# Nanobody mutants against a phage gp6-like head-tail connector protein

The target is a phage gp6-like head-tail connector protein from Eubacteriales: MLLNKIKLSLRVDDTDLDEDIQDAIDAAVADLQLSGIIKSKIVDTDPLIVRAIKTFCKAEFSSDDKEANRYRECYDMLKTHLSLSTDYNTEVVTP

The starting nanobody, numbered sequentially along its chain, is: DVQLVESGGGLVQPGGSLRLSCAASESFFSGRPMAWYRQGPGEQRELVAVIFSTGYTKYADSVKGRFTISRDNAKNMVYLLMSNLRPEDTAVYYCNRRNQDPWGQGTQVTVSS

Backbone model:
């Protein structure tokens, strides 16, 4: 489950923040789609997608504003890279 | 450093509308999800709506379709437009980052005929 991967990255091992973290995951997925990434490519088995969502969540939950800004910059760069890649922004049609 | 000022509450009739405002310091607001919570008499504070820095929103089921959260990143403001208000919406409304201290004074919303 992607929620568990994100919790591990955030060093959260209880359930008190589960809804908050799931909301952030949903926000990240929506933002990736808005940037042009095809919905079917936003899967939790793709390590680049998982890294993007982890980085988004680290930015959203960081207690240090400078750290949060650096994670946001990293997320933005990765999102831009993915959105410009034909692996992520086009449907592959094979005969 | 952290300043949160909620405003816009008041007394309103059932079916009425109000717009709540929240002013926050830039360091508290920038790049972070912001949320509205409410606390009725003798009740626990509950999440009403959240808006992420990207503009993504989510609402509690009890207010979905009636309330709209929005943000102005240039002014460090968050708003809650409340429509079709009901007596059960009576509460003190607070804005905050999700899961964070400190809390402001809140703004009272009272829905009564």

All structures and binding outcomes here are computed predictions of the interface, with no experiment behind them.

1. In silico, the affinity of the G31Y/R32I/Y56R mutant falls far below that of the reference, which is the starting design. There, R32 in the binder's CDR1 forms a salt bridge with target D65 and hydrogen-bonds to the S62 backbone, while G31 grazes E60 and R72. Y56 in CDR2 lies against target D26, A27 and A30. Isoleucine cannot supply arginine's polar bonds, but the mutant has no reliable placement, so the cause remains open.

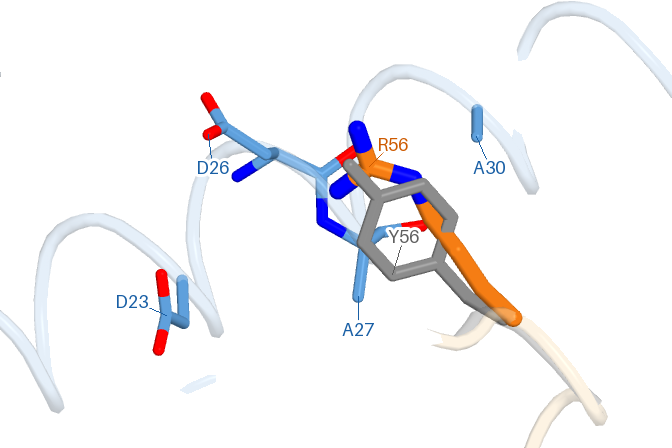
Y56R near target D26, A27 and A30, with the mutant laid onto the earlier pose, the old side chain gray, the new one orange and target residues blue. The close-ups each come from a single predicted structure, whose polar contacts are dashed; only those that persist from model to model count as bonds in the text.

2. After R32T and F52V, the binder is predicted to lose much of its affinity. In the reference, F52 in CDR2 covers target D23, A24 and A27, a helical stretch where small alanines leave room for a ring. Valine probably covers less, and threonine has no charge to offer D65. No dependable complex emerges to separate these effects.

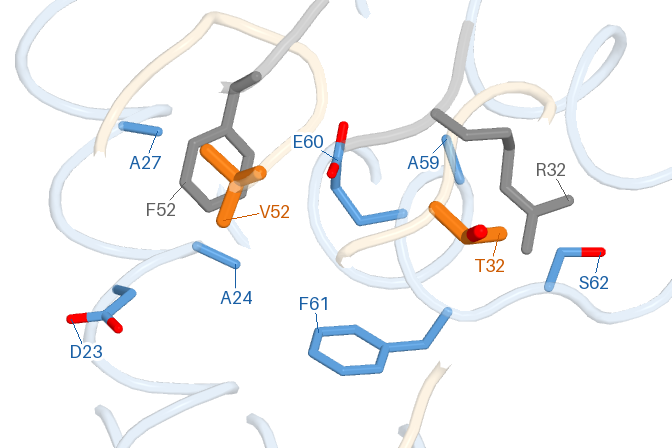
F52V and R32T with target D23, A24, A27 and S62.

3. Together, S53T, R97K and R98N render the binder less potent in the model. The reference's CDR3 arginines form salt bridges, R97 with target D65 and R98 with D20 and D23, whereas S53 in CDR2 only brushes the target. Lysine keeps a positive charge but asparagine does not, a plausible cost beside these aspartates. The mutant's position is uncertain.

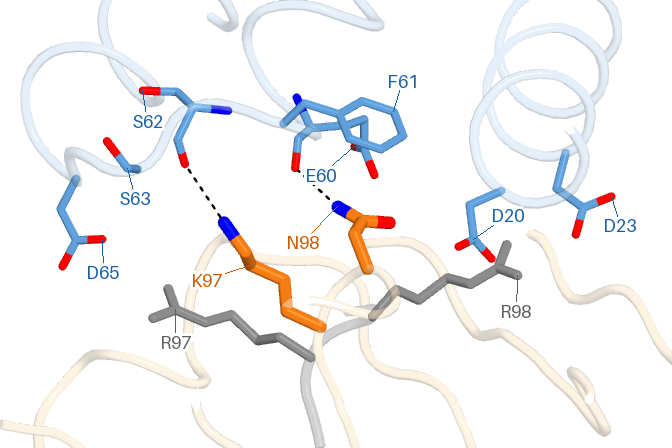
R98N and R97K with target D20, D23 and D65.

4. The computed affinity of the Y56F/R97W mutant declines steeply. Phenylalanine keeps the ring that meets target A27 and A30 but lacks the hydroxyl, and tryptophan cannot reproduce the salt bridge to D65. The mutant does not settle convincingly on the target, and either change could be responsible.

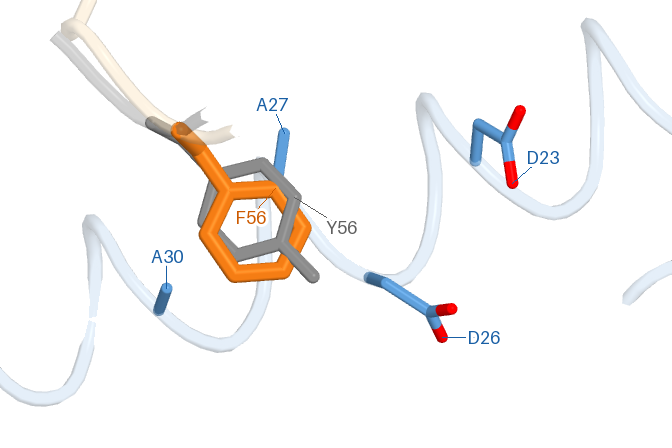
Y56F with target D23, D26, A27 and A30.

5. After S27A and R32E, the binder is expected to show a large loss of affinity. Binder S27 in CDR1 has only glancing contact with target D65. Glutamate at 32 would put a negative charge where arginine pairs with that aspartate, so repulsion is a reasonable inference, although no trustworthy pose confirms it.

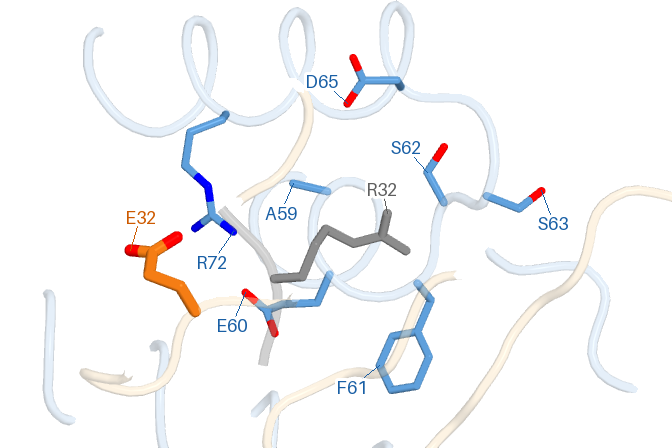
R32E with target E60, S62 and D65.

6. R32E with N99L renders the binder far less potent in the prediction, again without a credible complex. Binder N99 in CDR3 merely skims target L17 and D20 in the reference. The same charge reversal has now fared badly with different peripheral partners, which strengthens the suspicion that an acid is unwelcome near D65.

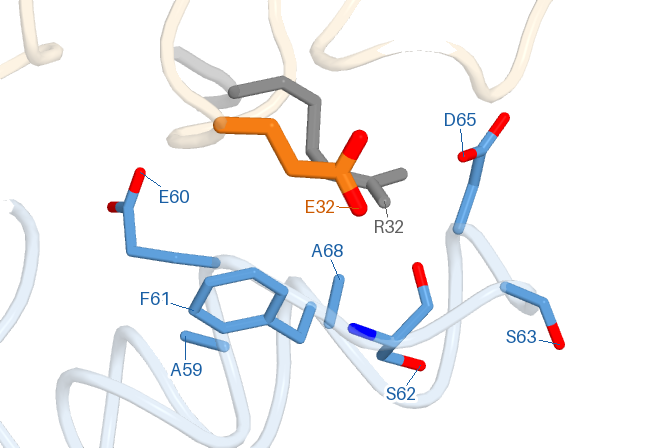
R32E near target E60, S62 and D65, with the mutant laid onto the earlier pose.

7. In silico, the R32Y/Y56N mutant's affinity drops sharply. Tyrosine at 32 gives up the charge that pairs with target D65, while asparagine at 56 removes the broad ring lying over D26, A27 and A30. With both anchors altered and the placement unresolved, neither mutation can be judged alone.

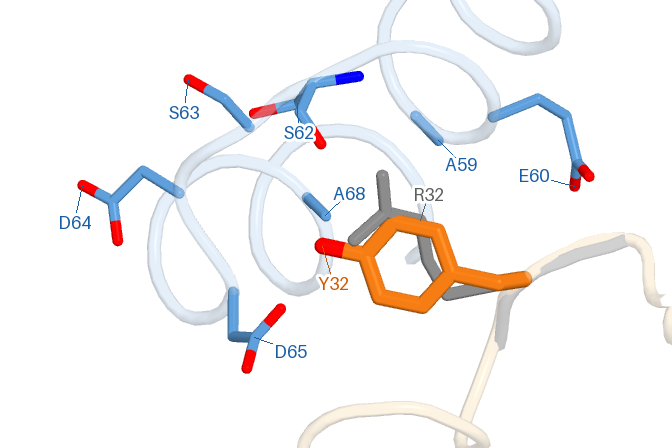
R32Y near target S62, D65 and A68, with the mutant laid onto the earlier pose.

8. After P33T and F52Y, predicted affinity stays about level with the reference. In CDR1, T33 hydrogen-bonds to target E60, which proline simply rests against. Y52 leaves D23, bonds to the A24 backbone and reaches F56 and E60. Meanwhile binder R98 trades its salt bridges to D20 and D23 for contact with F61. Gains and losses appear to cancel, and the starting design remains the reference.

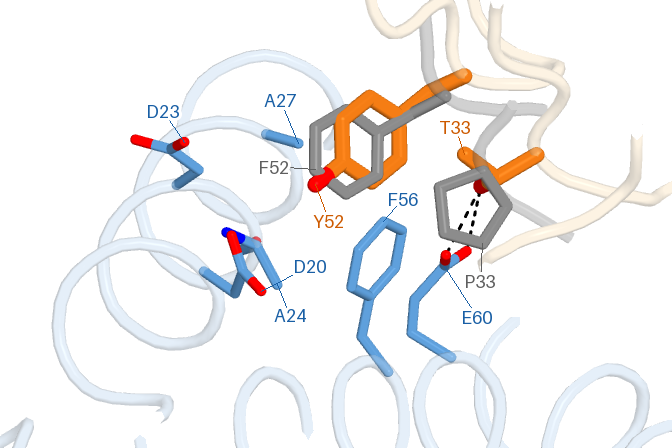
F52Y and P33T with target D23, A24, A27, F56 and E60.

9. F52H, T54V and N99R render the binder more potent in the model. H52 retains the ring contacts with target D23, A24 and A27 and adds a hydrogen bond to E60. V54, like threonine, touches target D31 and F56, and its nonpolar surface may suit the aromatic ring. R99 finds no lasting partner. Binder R32 and R98 gain hydrogen bonds to the backbones of S63 and D20, respectively. Credit cannot be divided, and all three mutations enter the new reference.

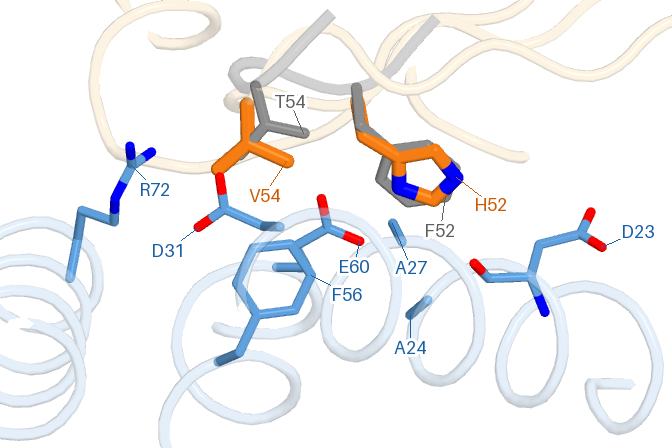
F52H and T54V with target A24, A27, D31, F56 and E60.

10. The modelled affinity of the R32I/Y56M/R98K mutant falls far short of this reference. Isoleucine cannot bond to target D65 or the S62–D64 backbone, methionine replaces the flat ring over A27 and A30, and lysine offers D20 and D23 fewer hydrogen-bond donors than arginine. Any of these may matter, since no binding arrangement is well supported.

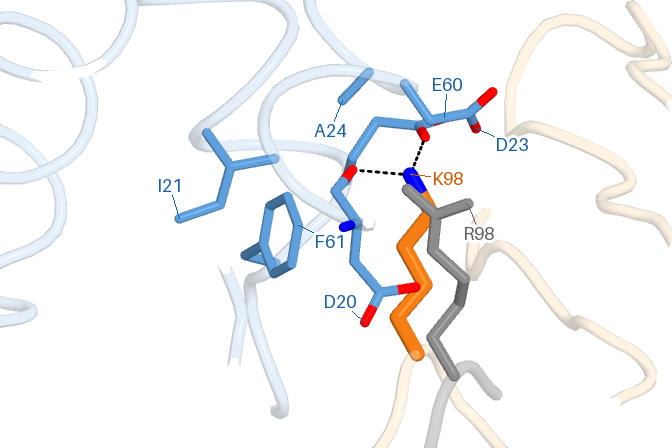
R98K with target D20, D23 and E60.

11. After F29M, P33G and R98K, the binder is expected to lose affinity. Binder M29 lacks even phenylalanine's faint contact with target N69. G33 bonds to E60 through its backbone, and binder S53 also engages E60. K98, however, keeps none of arginine's hold on D20 and D23, suggesting that charge alone is insufficient there. Glycine may also loosen CDR1.

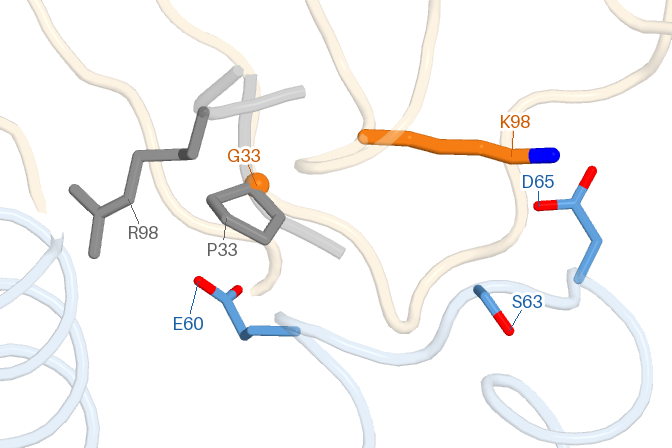
R98K and P33G with target E60, S63 and D65, the old binder laid onto the new pose.

12. S30R with H52F renders the binder neither more nor less potent in the prediction. R30 in CDR1 sits at the margin, as serine does, just reaching target N69. F52 loses histidine's bond to E60 but keeps D23, A24 and A27 and adds F56, while binder R32 exchanges S63 for the E60 backbone. Either ring seems acceptable at 52, and the reference is unchanged.

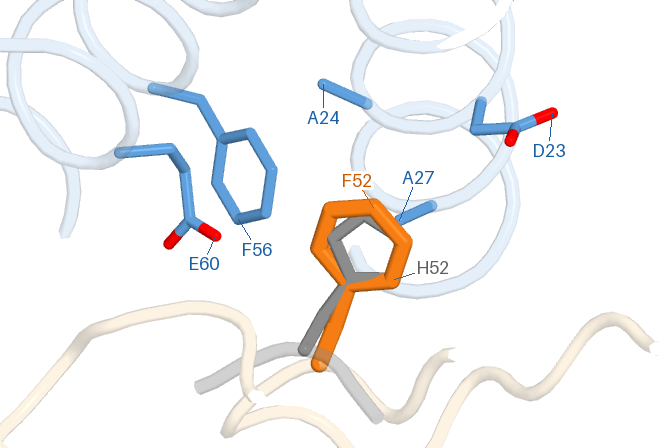
H52F with target D23, A24, A27, F56 and E60.

13. In silico, the G31T/V50H mutant's affinity declines. T31, like glycine, makes only light contact around target N69, while H50 in CDR2 gains a hydrogen bond to D23. Elsewhere, binder F28 meets D65, R32 loses S63, and binder E26 comes close to the like charge of D65. That repulsion may contribute, but the contacts do not clearly explain the loss.

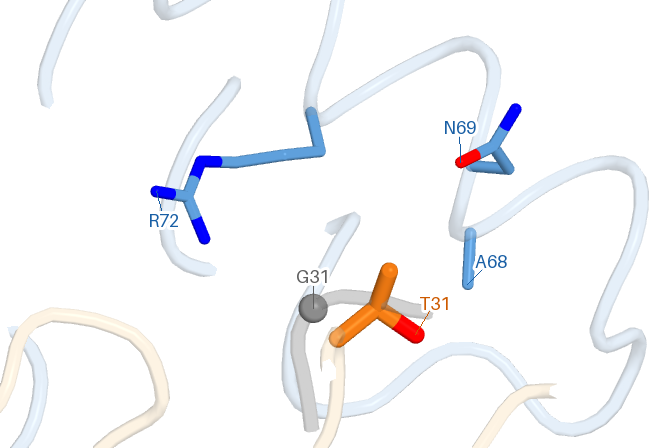
G31T with target A68, N69 and R72.

14. After G31L and P33V, the binder shows a predicted gain in affinity. Leucine settles against target A68, N69 and R72, filling out a region that glycine hardly reaches. V33 preserves proline's contact with E60, and binder F28 now leans on D65 and N69, although R32 loses S63. Broader coverage of this helix by CDR1 is a likely explanation. Both mutations are carried into the reference.

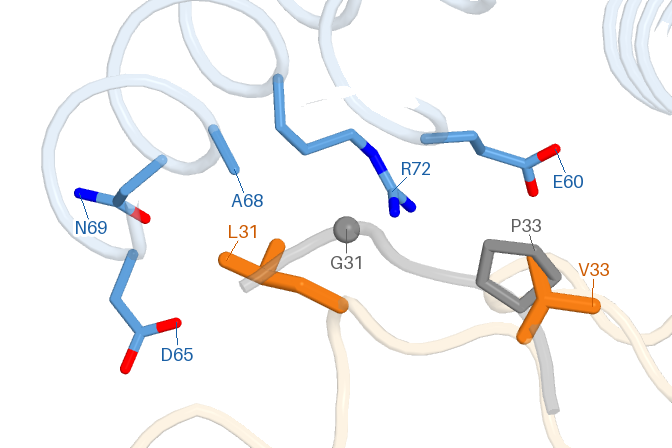
G31L and P33V with target E60, A68, N69 and R72.

15. F28Y and R32Y render the binder more potent in the model, and both join the reference. Y28 keeps its predecessor's contacts with target D65 and N69. Y32 replaces the salt bridge to D65 with a hydrogen bond and close packing, while binder H52 slips off A24. Position 32 therefore need not be charged. The loss with R32Y in mutant 7 may reflect Y56N or the different CDR1 surrounding it.

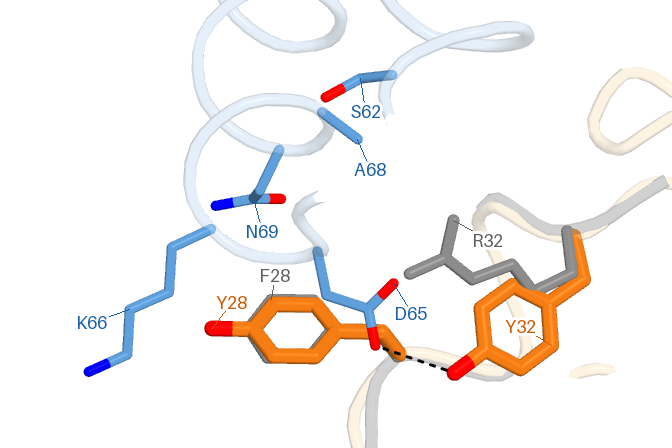
F28Y and R32Y with target D65, A68 and N69.

16. The computed affinity of the L31F/Y32R/V54T mutant drops far below the reference, and the binder shifts on the target. F31 loses leucine's steady contacts with A68, N69 and R72, and T54 only grazes D31 and F56, having left A27. Binder Y28 and Y56 also lose contacts. R32 regains its bonds to D65 and S62, and R98 its bridge to D23, but these apparently cannot offset the lost packing.

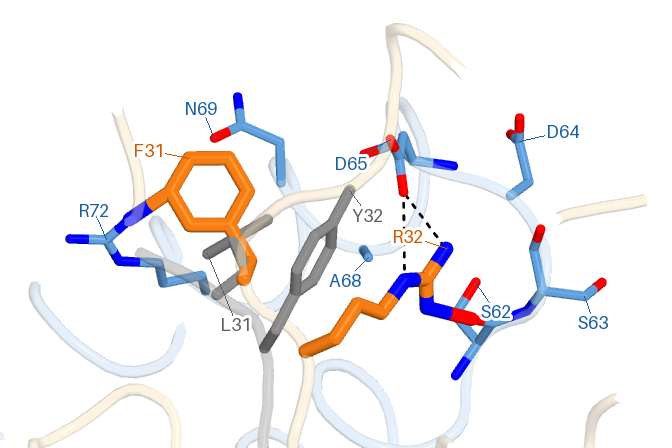
Y32R and L31F with target S62, D65, A68, N69 and R72.

17. After L31Q and Y56F, a large loss of affinity is predicted, with no dependable pose. Glutamine puts a polar amide where leucine meets target A68, N69 and R72. Phenylalanine again strips the hydroxyl from the ring over D26, A27 and A30. That hydroxyl may matter, but it shows no hydrogen bond in the reference, and Y56F is never tested alone.

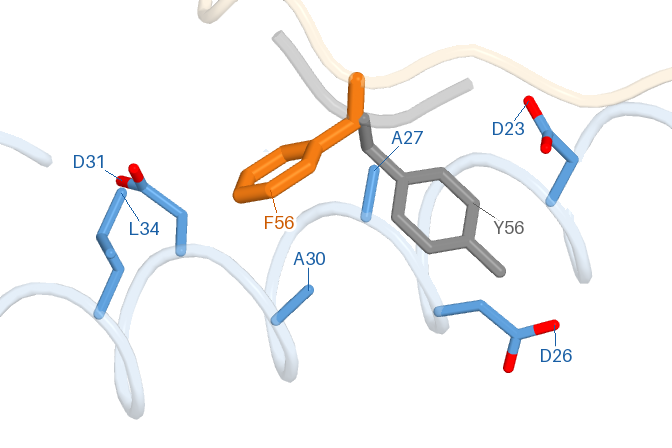
Y56F with target D26, A27, A30 and D31.

18. S30R and Q100G render the binder more potent in the prediction, and both are kept. R30 hydrogen-bonds to target N69, whereas serine only brushes R72. Position 100 in CDR3 makes no persistent contact before or after, yet neighboring R99 gains a salt bridge to D20 as R98 loses one to E60. Glycine may let the loop adjust. Since S30R brings no net gain in mutant 12, its value may depend on context.

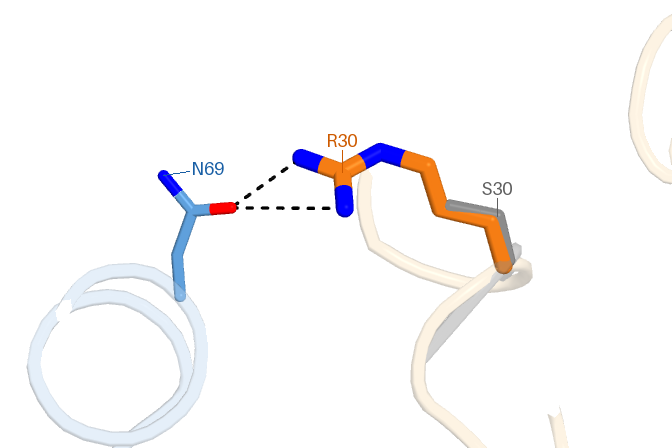
S30R with target N69.

Mutant 18 is the best design overall, with a confidently modelled interface and predicted binding far better than at the start. It carries F28Y, S30R, G31L, R32Y, P33V, F52H, T54V, N99R and Q100G.

Its sequence is: DVQLVESGGGLVQPGGSLRLSCAASESYFRLYVMAWYRQGPGEQRELVAVIHSVGYTKYADSVKGRFTISRDNAKNMVYLLMSNLRPEDTAVYYCNRRRGDPWGQGTQVTVSS

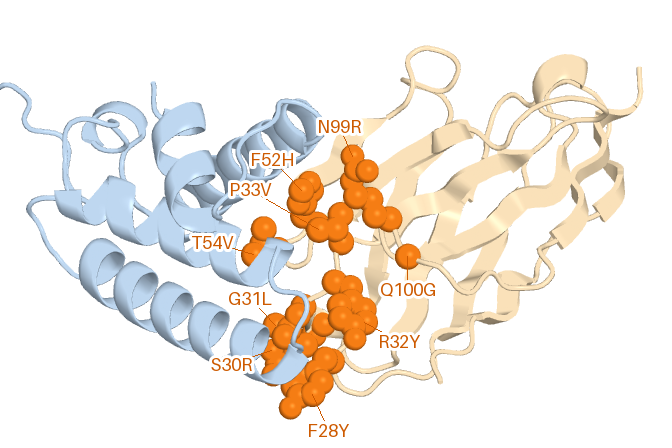
The whole final complex, with the target pale blue, the binder pale orange and the side chains that differ from the start as orange spheres.

The predictions favor a binder that covers this acidic, helical surface closely and sets polar groups against its carboxylates. In CDR1, they favor leucine at 31 against target A68, N69 and R72, tyrosines at 28 and 32 around D65, valine at 33 beside E60, and arginine at 30 reaching N69. In CDR2, they favor a ring at 52 over D23 and A27, valine at 54 against target F56, and tyrosine at 56 over D26, A27 and A30. Positive charge suits the edge formed by D20 and D23, where binder K58, R98 and R99 make salt bridges, and glycine at 100 may assist.

The changes to avoid are an acid or a short side chain at 32, loss of the ring at 52, replacement of Y56 or R98, and exchange of L31 for an aromatic or polar residue. Each warning rests on combined mutations and is therefore an inference. Across the series, an added hydrogen bond or salt bridge does not by itself secure better predicted binding, especially when packing is lost elsewhere.